The starting design is a 122-residue nanobody (VHH) against 2-amino-4-hydroxy-6-hydroxymethyldihydropteridine diphosphokinase, a folate-pathway enzyme, from Xanthomonadales. All structures and binding outcomes here are predictions, with no experiment behind them.

Target sequence: MTSSWLLMLGSNLDGDERVHAALAALRMLGPAKFVTTIRRLPAHGDASAPDFHNVLVTLESGRDRAALVADLKRIEHELGRVHGSGRVAIDIDLLARRDGVRWLADPHATEKGDLDQPPARVLLREAGIAVEA

Starting nanobody: QVQLVESGGGLVQPGGSLRLSCAASGFSIKFTVMGWYRQAPGKQRELVARFVIGIRPEYADSVKGRFTISGDNAKNTVYLQMNSLKPEDTAVYYCNAEKIPLEPGAEDEEYWGQGTQVTVSS

This is the structural model for those sequences.
């Protein structure tokens, strides 16, 4: 059974190239599409960090959540992470799963407050997507 | 204008090796899902290998350990190194690209080369 997953991609390294690389990598798992434009947004909590490029994507996959999260973490690792500089090669955040016509919030994203932060809020509004608890 | 041009096919004995090339034009293979597929007479086209440069490739079980997909961004070219060839590898090999649209909601575009014949025969 294939489910639709809502993901947010973010990077403050190499302009928007890492976001494109992440989308290509997601397509190795299943159909994936941009559902917003790529937005350049300030890094919150660190004025010295470069701006982020953020985008919402959908991914169609038959994997359960645990298997999908493992794949997402592998892709983050393969695209590289940069420590100690406020630079992020790529973050892939799982925000929601489709249930019928609704998007249901991922429990981990809810716990971390990801859905309420400016990158996710800005992009969800652009996409016209409401995510429900 | 997108083009994919395969080369490197031919006749080879069992246990031999061939290297296929797929020269791409009209787009960059960087950040594109590139792949090789093959079709033997009377059979469905099947995946051989897929990758994005820098990401772990996907291989068909029948070719794992014998075939390696790779790419050269500077030459905009994808390769398939085929070792330990078997008669069952005989097929037309096709290069494939899944071009990702930059606009939200746009349809995916998929491109195929014309194919190159590989024949493994004693």

Numbering is sequential along each chain, with no antibody scheme. The nanobody sits mainly on the target helix spanning Glu17 to Leu29. In CDR1, Lys30 forms a salt bridge with target Glu17, Phe31 lies against Glu17, His20 and Ala21, and Val33 meets Met28. In CDR2, Arg50 and Val52 also meet target Met28, while Ile55 and Arg56 reach a second helix. In CDR3, Ile100, Leu102 and Asp108 contact the first helix, and Pro104 rests on the target loop from Val35 to Thr37. Each step edits the template, meaning the best design so far.

## Step 1: F31L, V52Q, R56P, P104V

With F31L, V52Q, R56P and P104V, predicted affinity falls sharply. The edits alter contacts in all three CDRs, including Val52 against target Ala24 and Met28, and Pro104 against the target loop. The variant cannot be placed reliably on the target, and no single edit can be blamed.

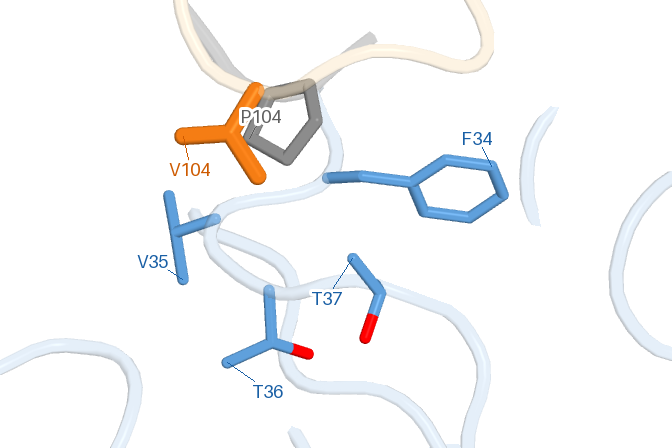
P104V beside target Phe34 to Thr37, with the old side chain gray, the new one orange and target residues blue. Only one of the repeated predictions is pictured each time, with dashes for its possible hydrogen bonds; the description keeps to bonds found in a majority of the models.

## Step 2: V33T

V33T alone makes predicted affinity fall steeply. Binder Val33 rests against target Met28, whereas threonine only grazes Ala24, and binder Pro104 also loses target Thr37. Threonine has nearly valine's shape but replaces a methyl with a hydroxyl, which suggests that this spot needs a nonpolar surface.

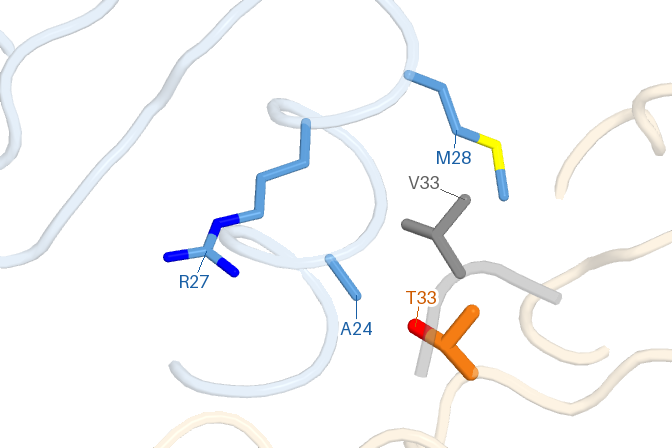
V33T with target Ala24, Arg27 and Met28.

## Step 3: F31Q

F31Q leaves predicted affinity about level. Glutamine keeps the contact with target His20 but gives up those with Glu17 and Ala21, so the aromatic ring seems to contribute less than its footprint suggests. The starting design remains the template.

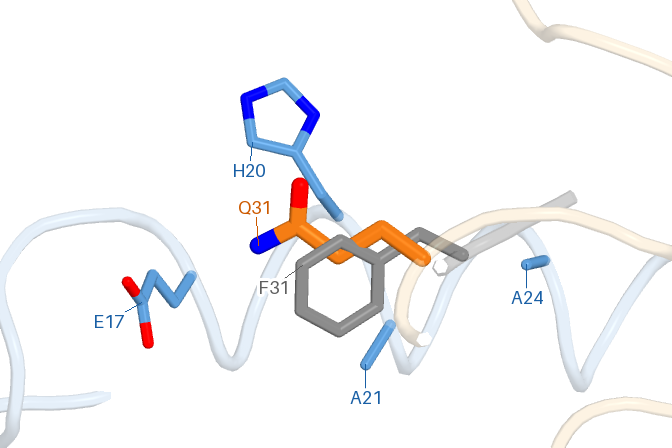
F31Q with target Glu17, His20, Ala21 and Ala24.

## Step 4: V52A, I55V, R56I, D108H

Predicted affinity rises with V52A, I55V, R56I and D108H, and all four enter the template. Binder Arg56 sits close to target Arg74, a like charge; isoleucine instead lies against target Glu78 and hydrogen-bonds to it through the backbone. The smaller Ala52 and Val55 keep only target Ala24 and Ala25, respectively. In CDR3, His108 trades a salt bridge with target Arg27 for a hydrogen bond and packing, and Leu102 gains target Phe34. Relief of charge repulsion is a plausible cause, though no edit is isolated.

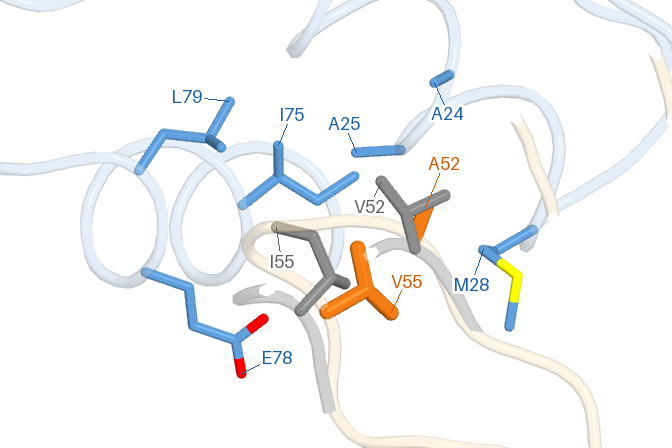
I55V and V52A with target Ala24, Ala25, Met28, Ile75, Glu78 and Leu79.

## Step 5: I100P

I100P brings a rise in predicted affinity and is carried forward. Isoleucine leans on target Leu23 and Arg27, while proline only skims Leu23, and binder Leu102 lets go of target His20 and Phe34. In exchange, the backbone of binder Gly105 hydrogen-bonds to target Lys33, and binder His108 reaches Leu23. Proline restricts the backbone and may favor a CDR3 shape worth more than the lost packing.

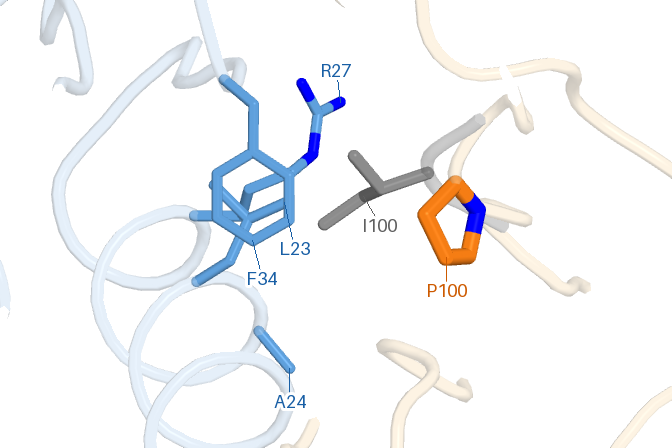
I100P with target Leu23, Ala24, Arg27 and Phe34.

## Step 6: F31I, R50Q, G54S, E58R

Together, F31I, R50Q, G54S and E58R cause a large fall in predicted affinity. Gln50 still meets target Met28 but lacks arginine's hydrogen bond to the Arg27 backbone. Ile31 exchanges target Glu17 for Ala21, Ser54 settles against target Glu78 and Leu79, and position 58 stays peripheral. Elsewhere, binder Val33, Ile56 and Gly105 lose their links to target Met28, Glu78 and Lys33, respectively. These losses apparently outweigh the new packing.

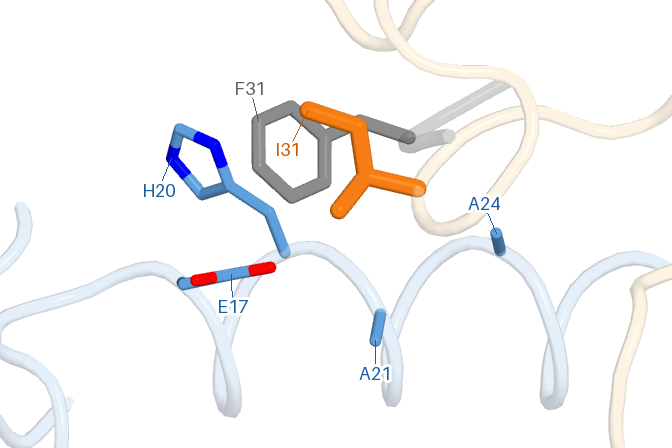
F31I with target Glu17, His20, Ala21 and Ala24.

## Step 7: F31L, A52P, I56L, G105H

Predicted affinity falls far below the template's with F31L, A52P, I56L and G105H. No dependable binding arrangement emerges, so only the old contacts offer clues. Binder Gly105 bonds through its backbone to target Lys33 and Phe34, a close approach that may leave no room for histidine. Proline at 52 could also distort CDR2 where it meets target Ala24.

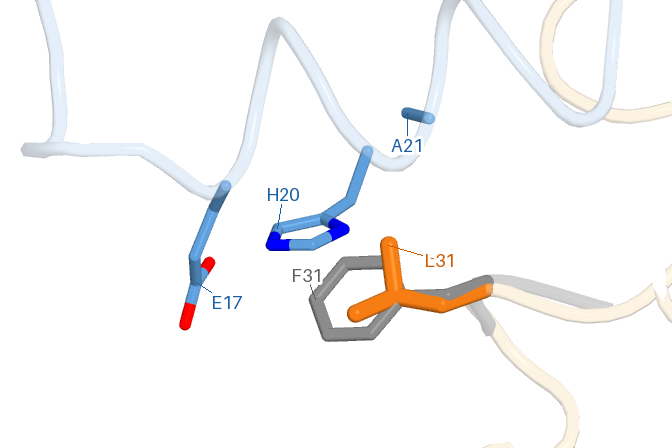
F31L, with the variant laid onto the earlier design's pose, beside target Glu17, His20 and Ala21.

## Step 8: F51L, A52T, P104S, E107Q

After F51L, A52T, P104S and E107Q, predicted affinity falls sharply. The nanobody's placement becomes uncertain. Glutamine cannot keep Glu107's salt bridge with target Lys33, serine lacks the ring that Pro104 sets against the target loop, and threonine adds bulk and polarity beside target Ala24. Any of these could contribute, as could replacing Phe51, though it hardly reaches the target.

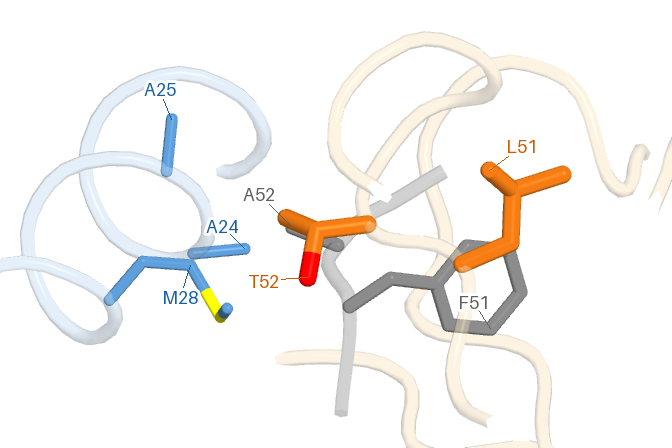
A52T and F51L with target Ala24, Ala25 and Met28.

## Step 9: A106E

With A106E, predicted affinity is essentially unchanged, and the template stays. Alanine and glutamate both merely brush target Lys33. A nearby opposite charge does not guarantee a salt bridge, and none forms at this CDR3 position.

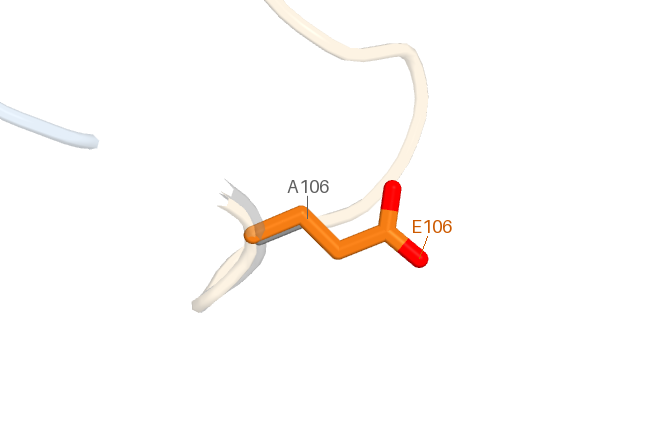
A106E, with no target residue close enough to be drawn.

## Step 10: R50F, F51A, I56L, E98H

R50F, F51A, I56L and E98H produce a steep fall in predicted affinity. Phe50 and Leu56 retain target Met28 and Glu78, and Ala51 stays marginal. The main change surrounds target Arg27: its salt bridge with binder Glu98 gives way to a hydrogen bond and packing with histidine, and its hydrogen bonds with binder positions 50 and 108 vanish. Weakening this polar network is a likely cost, alongside the lost bond from Gly105 to target Lys33.

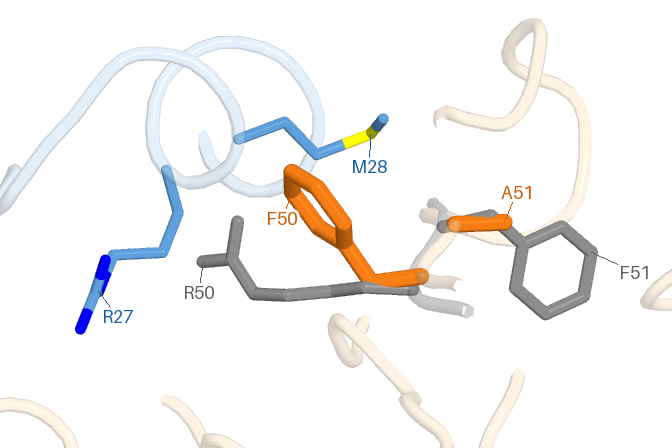
R50F and F51A with target Arg27 and Met28.

## Step 11: K30S, I56R, A106L, H108D

Predicted affinity falls with K30S, I56R, A106L and H108D. Short, neutral Ser30 loses the salt bridge with target Glu17, Arg56 gives up packing against target Glu78, and Leu106 finds no lasting partner. Asp108 pairs with target Arg27, but binder Glu98 stops doing so, as though the acids compete. Hydrogen bonds from binder Arg50 and Gly105 also disappear, and extra packing on target Met28 and Leu23 does not appear to compensate.

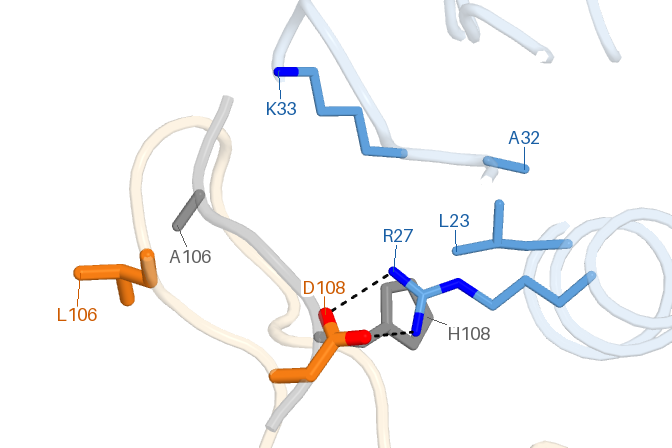
H108D and A106L with target Leu23, Arg27, Ala32 and Lys33.

## Step 12: T32V

The single edit T32V gives a large fall in predicted affinity. Either side chain scarcely reaches target Ala24, so direct contact does not explain it. Binder Lys30, Ile56 and Gly105 lose their links to target Glu17, Glu78 and Lys33, hinting that threonine's hydroxyl helps shape CDR1 and thereby seat the nanobody.

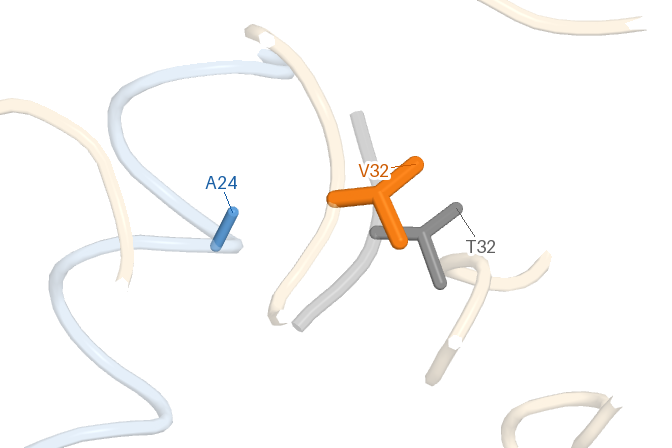
T32V with target Ala24.

## Step 13: K30R, P57A, A106E, E110D

With K30R, P57A, A106E and E110D, predicted affinity rises, and this variant becomes the template. Arg30 preserves the salt bridge with target Glu17. Glu106, which made no difference alone, remains marginal, and Asp110 stays off the target. The clearest shift is in CDR2: Ala57 grazes target Met28, Ala52 gains Ala25, Val55 gains Ile75, and Ile56 moves from Glu78 to Met28. Removing the proline may let the loop settle onto this nonpolar patch, although that edit is not tested alone.

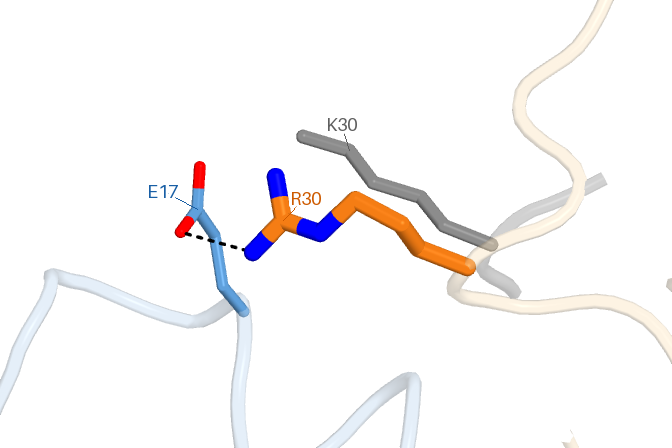
K30R with target Glu17.

## Step 14: R30K, F31L, V33I, P104V

Combining R30K, F31L, V33I and P104V makes predicted affinity fall sharply. Lys30 and Leu31 keep most of the old contacts, but Val104 comes away from the target loop, and Gly105 loses its bond to target Lys33. The larger Ile33 reaches target Arg27, which loses its salt bridge with binder Glu98. Both a loosened CDR3 and crowding at the helix are plausible causes.

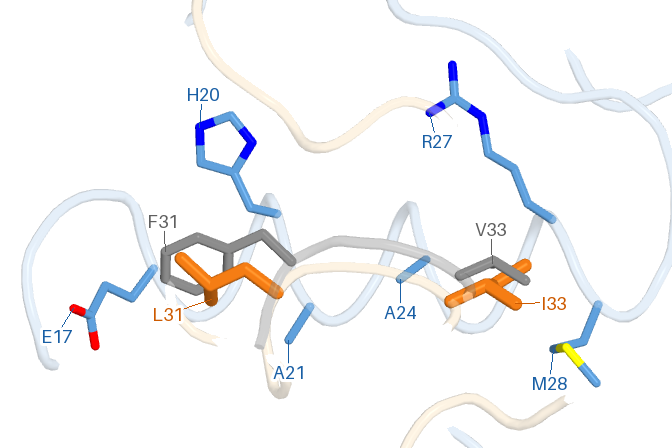
F31L and V33I with target Glu17, His20, Ala21, Ala24, Arg27 and Met28.

## Step 15: F51D, V55E, A57W, G105P

Predicted affinity falls heavily with F51D, V55E, A57W and G105P. The nanobody docks differently, with none of the edited residues in sustained contact. Glutamate probably suits Val55's site poorly, since it is lined by nonpolar target Ala25, Ile75 and Leu79 and acidic Glu78. Proline at 105 also removes a backbone NH where glycine hydrogen-bonds to the target.

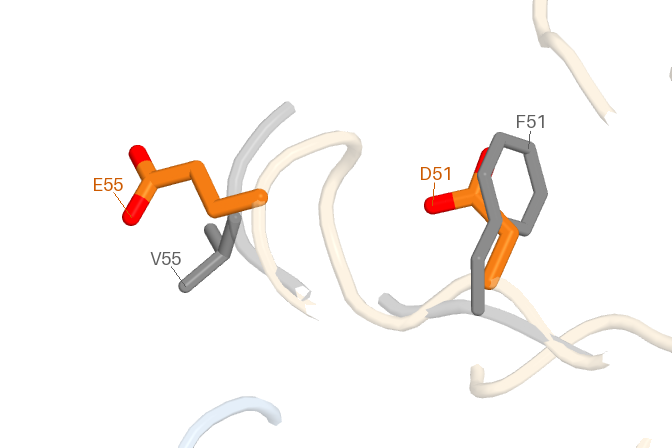
V55E and F51D, with the old binder laid onto the new pose and no target residue close enough to be drawn.

## Step 16: R50M

R50M by itself leads to a steep fall in predicted affinity. Methionine still lies against target Met28, yet in CDR3, Gly105 loses its bonds to target Lys33 and Phe34, and Glu107 its salt bridge with Lys33. Arginine's charged tip may therefore organize the interface indirectly, which also fits the falls in variants carrying glutamine or phenylalanine here.

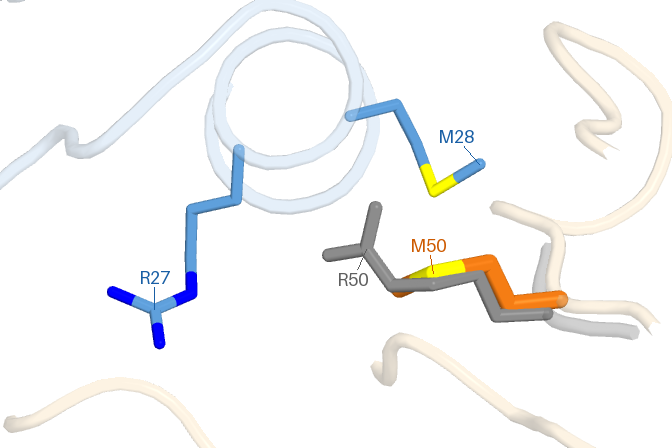
R50M with target Arg27 and Met28.

## The final design and what the target wants

The best design is the template from step 13, with predicted affinity far above the start and a confidently modelled interface. It carries K30R, V52A, I55V, R56I, P57A, I100P, A106E, D108H and E110D.

Final nanobody: QVQLVESGGGLVQPGGSLRLSCAASGFSIRFTVMGWYRQAPGKQRELVARFAIGVIAEYADSVKGRFTISGDNAKNTVYLQMNSLKPEDTAVYYCNAEKPPLEPGEEHEDYWGQGTQVTVSS

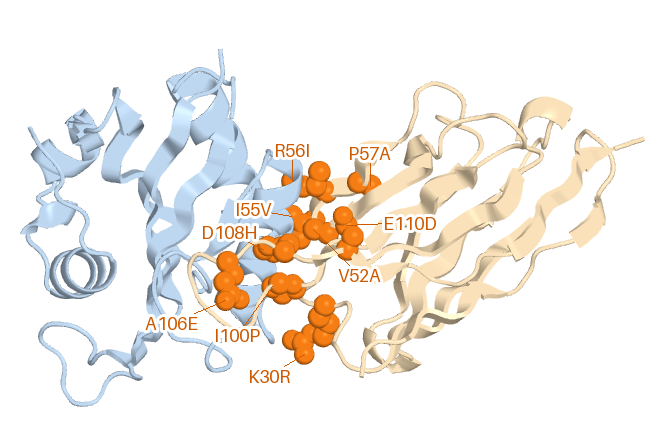
The final complex, with the target pale blue, the binder pale orange and side chains that differ from the start as orange spheres.

The predictions favor a nonpolar center, with binder Val33, Ala52, Val55 and Ile56 covering target Ala24, Ala25, Met28 and Ile75. Around it they favor complementary polar groups: a positive residue at 30 for target Glu17, Glu98 and His108 for target Arg27, and Glu107 for target Lys33. CDR3 does best with Pro100, Pro104 against the target loop, and Gly105 bonded to the strand at Lys33 and Phe34. Many of these preferences rest on combined edits.

Single edits give the firmest guidance: use proline at 100, and keep Thr32, Val33 and Arg50, where even replacements of similar size are predicted to be costly. Position 31 tolerates glutamine, and 106 glutamate. The combined edits also argue against like charges near target Arg74 or Glu78, and against replacing binder Pro104 or Gly105.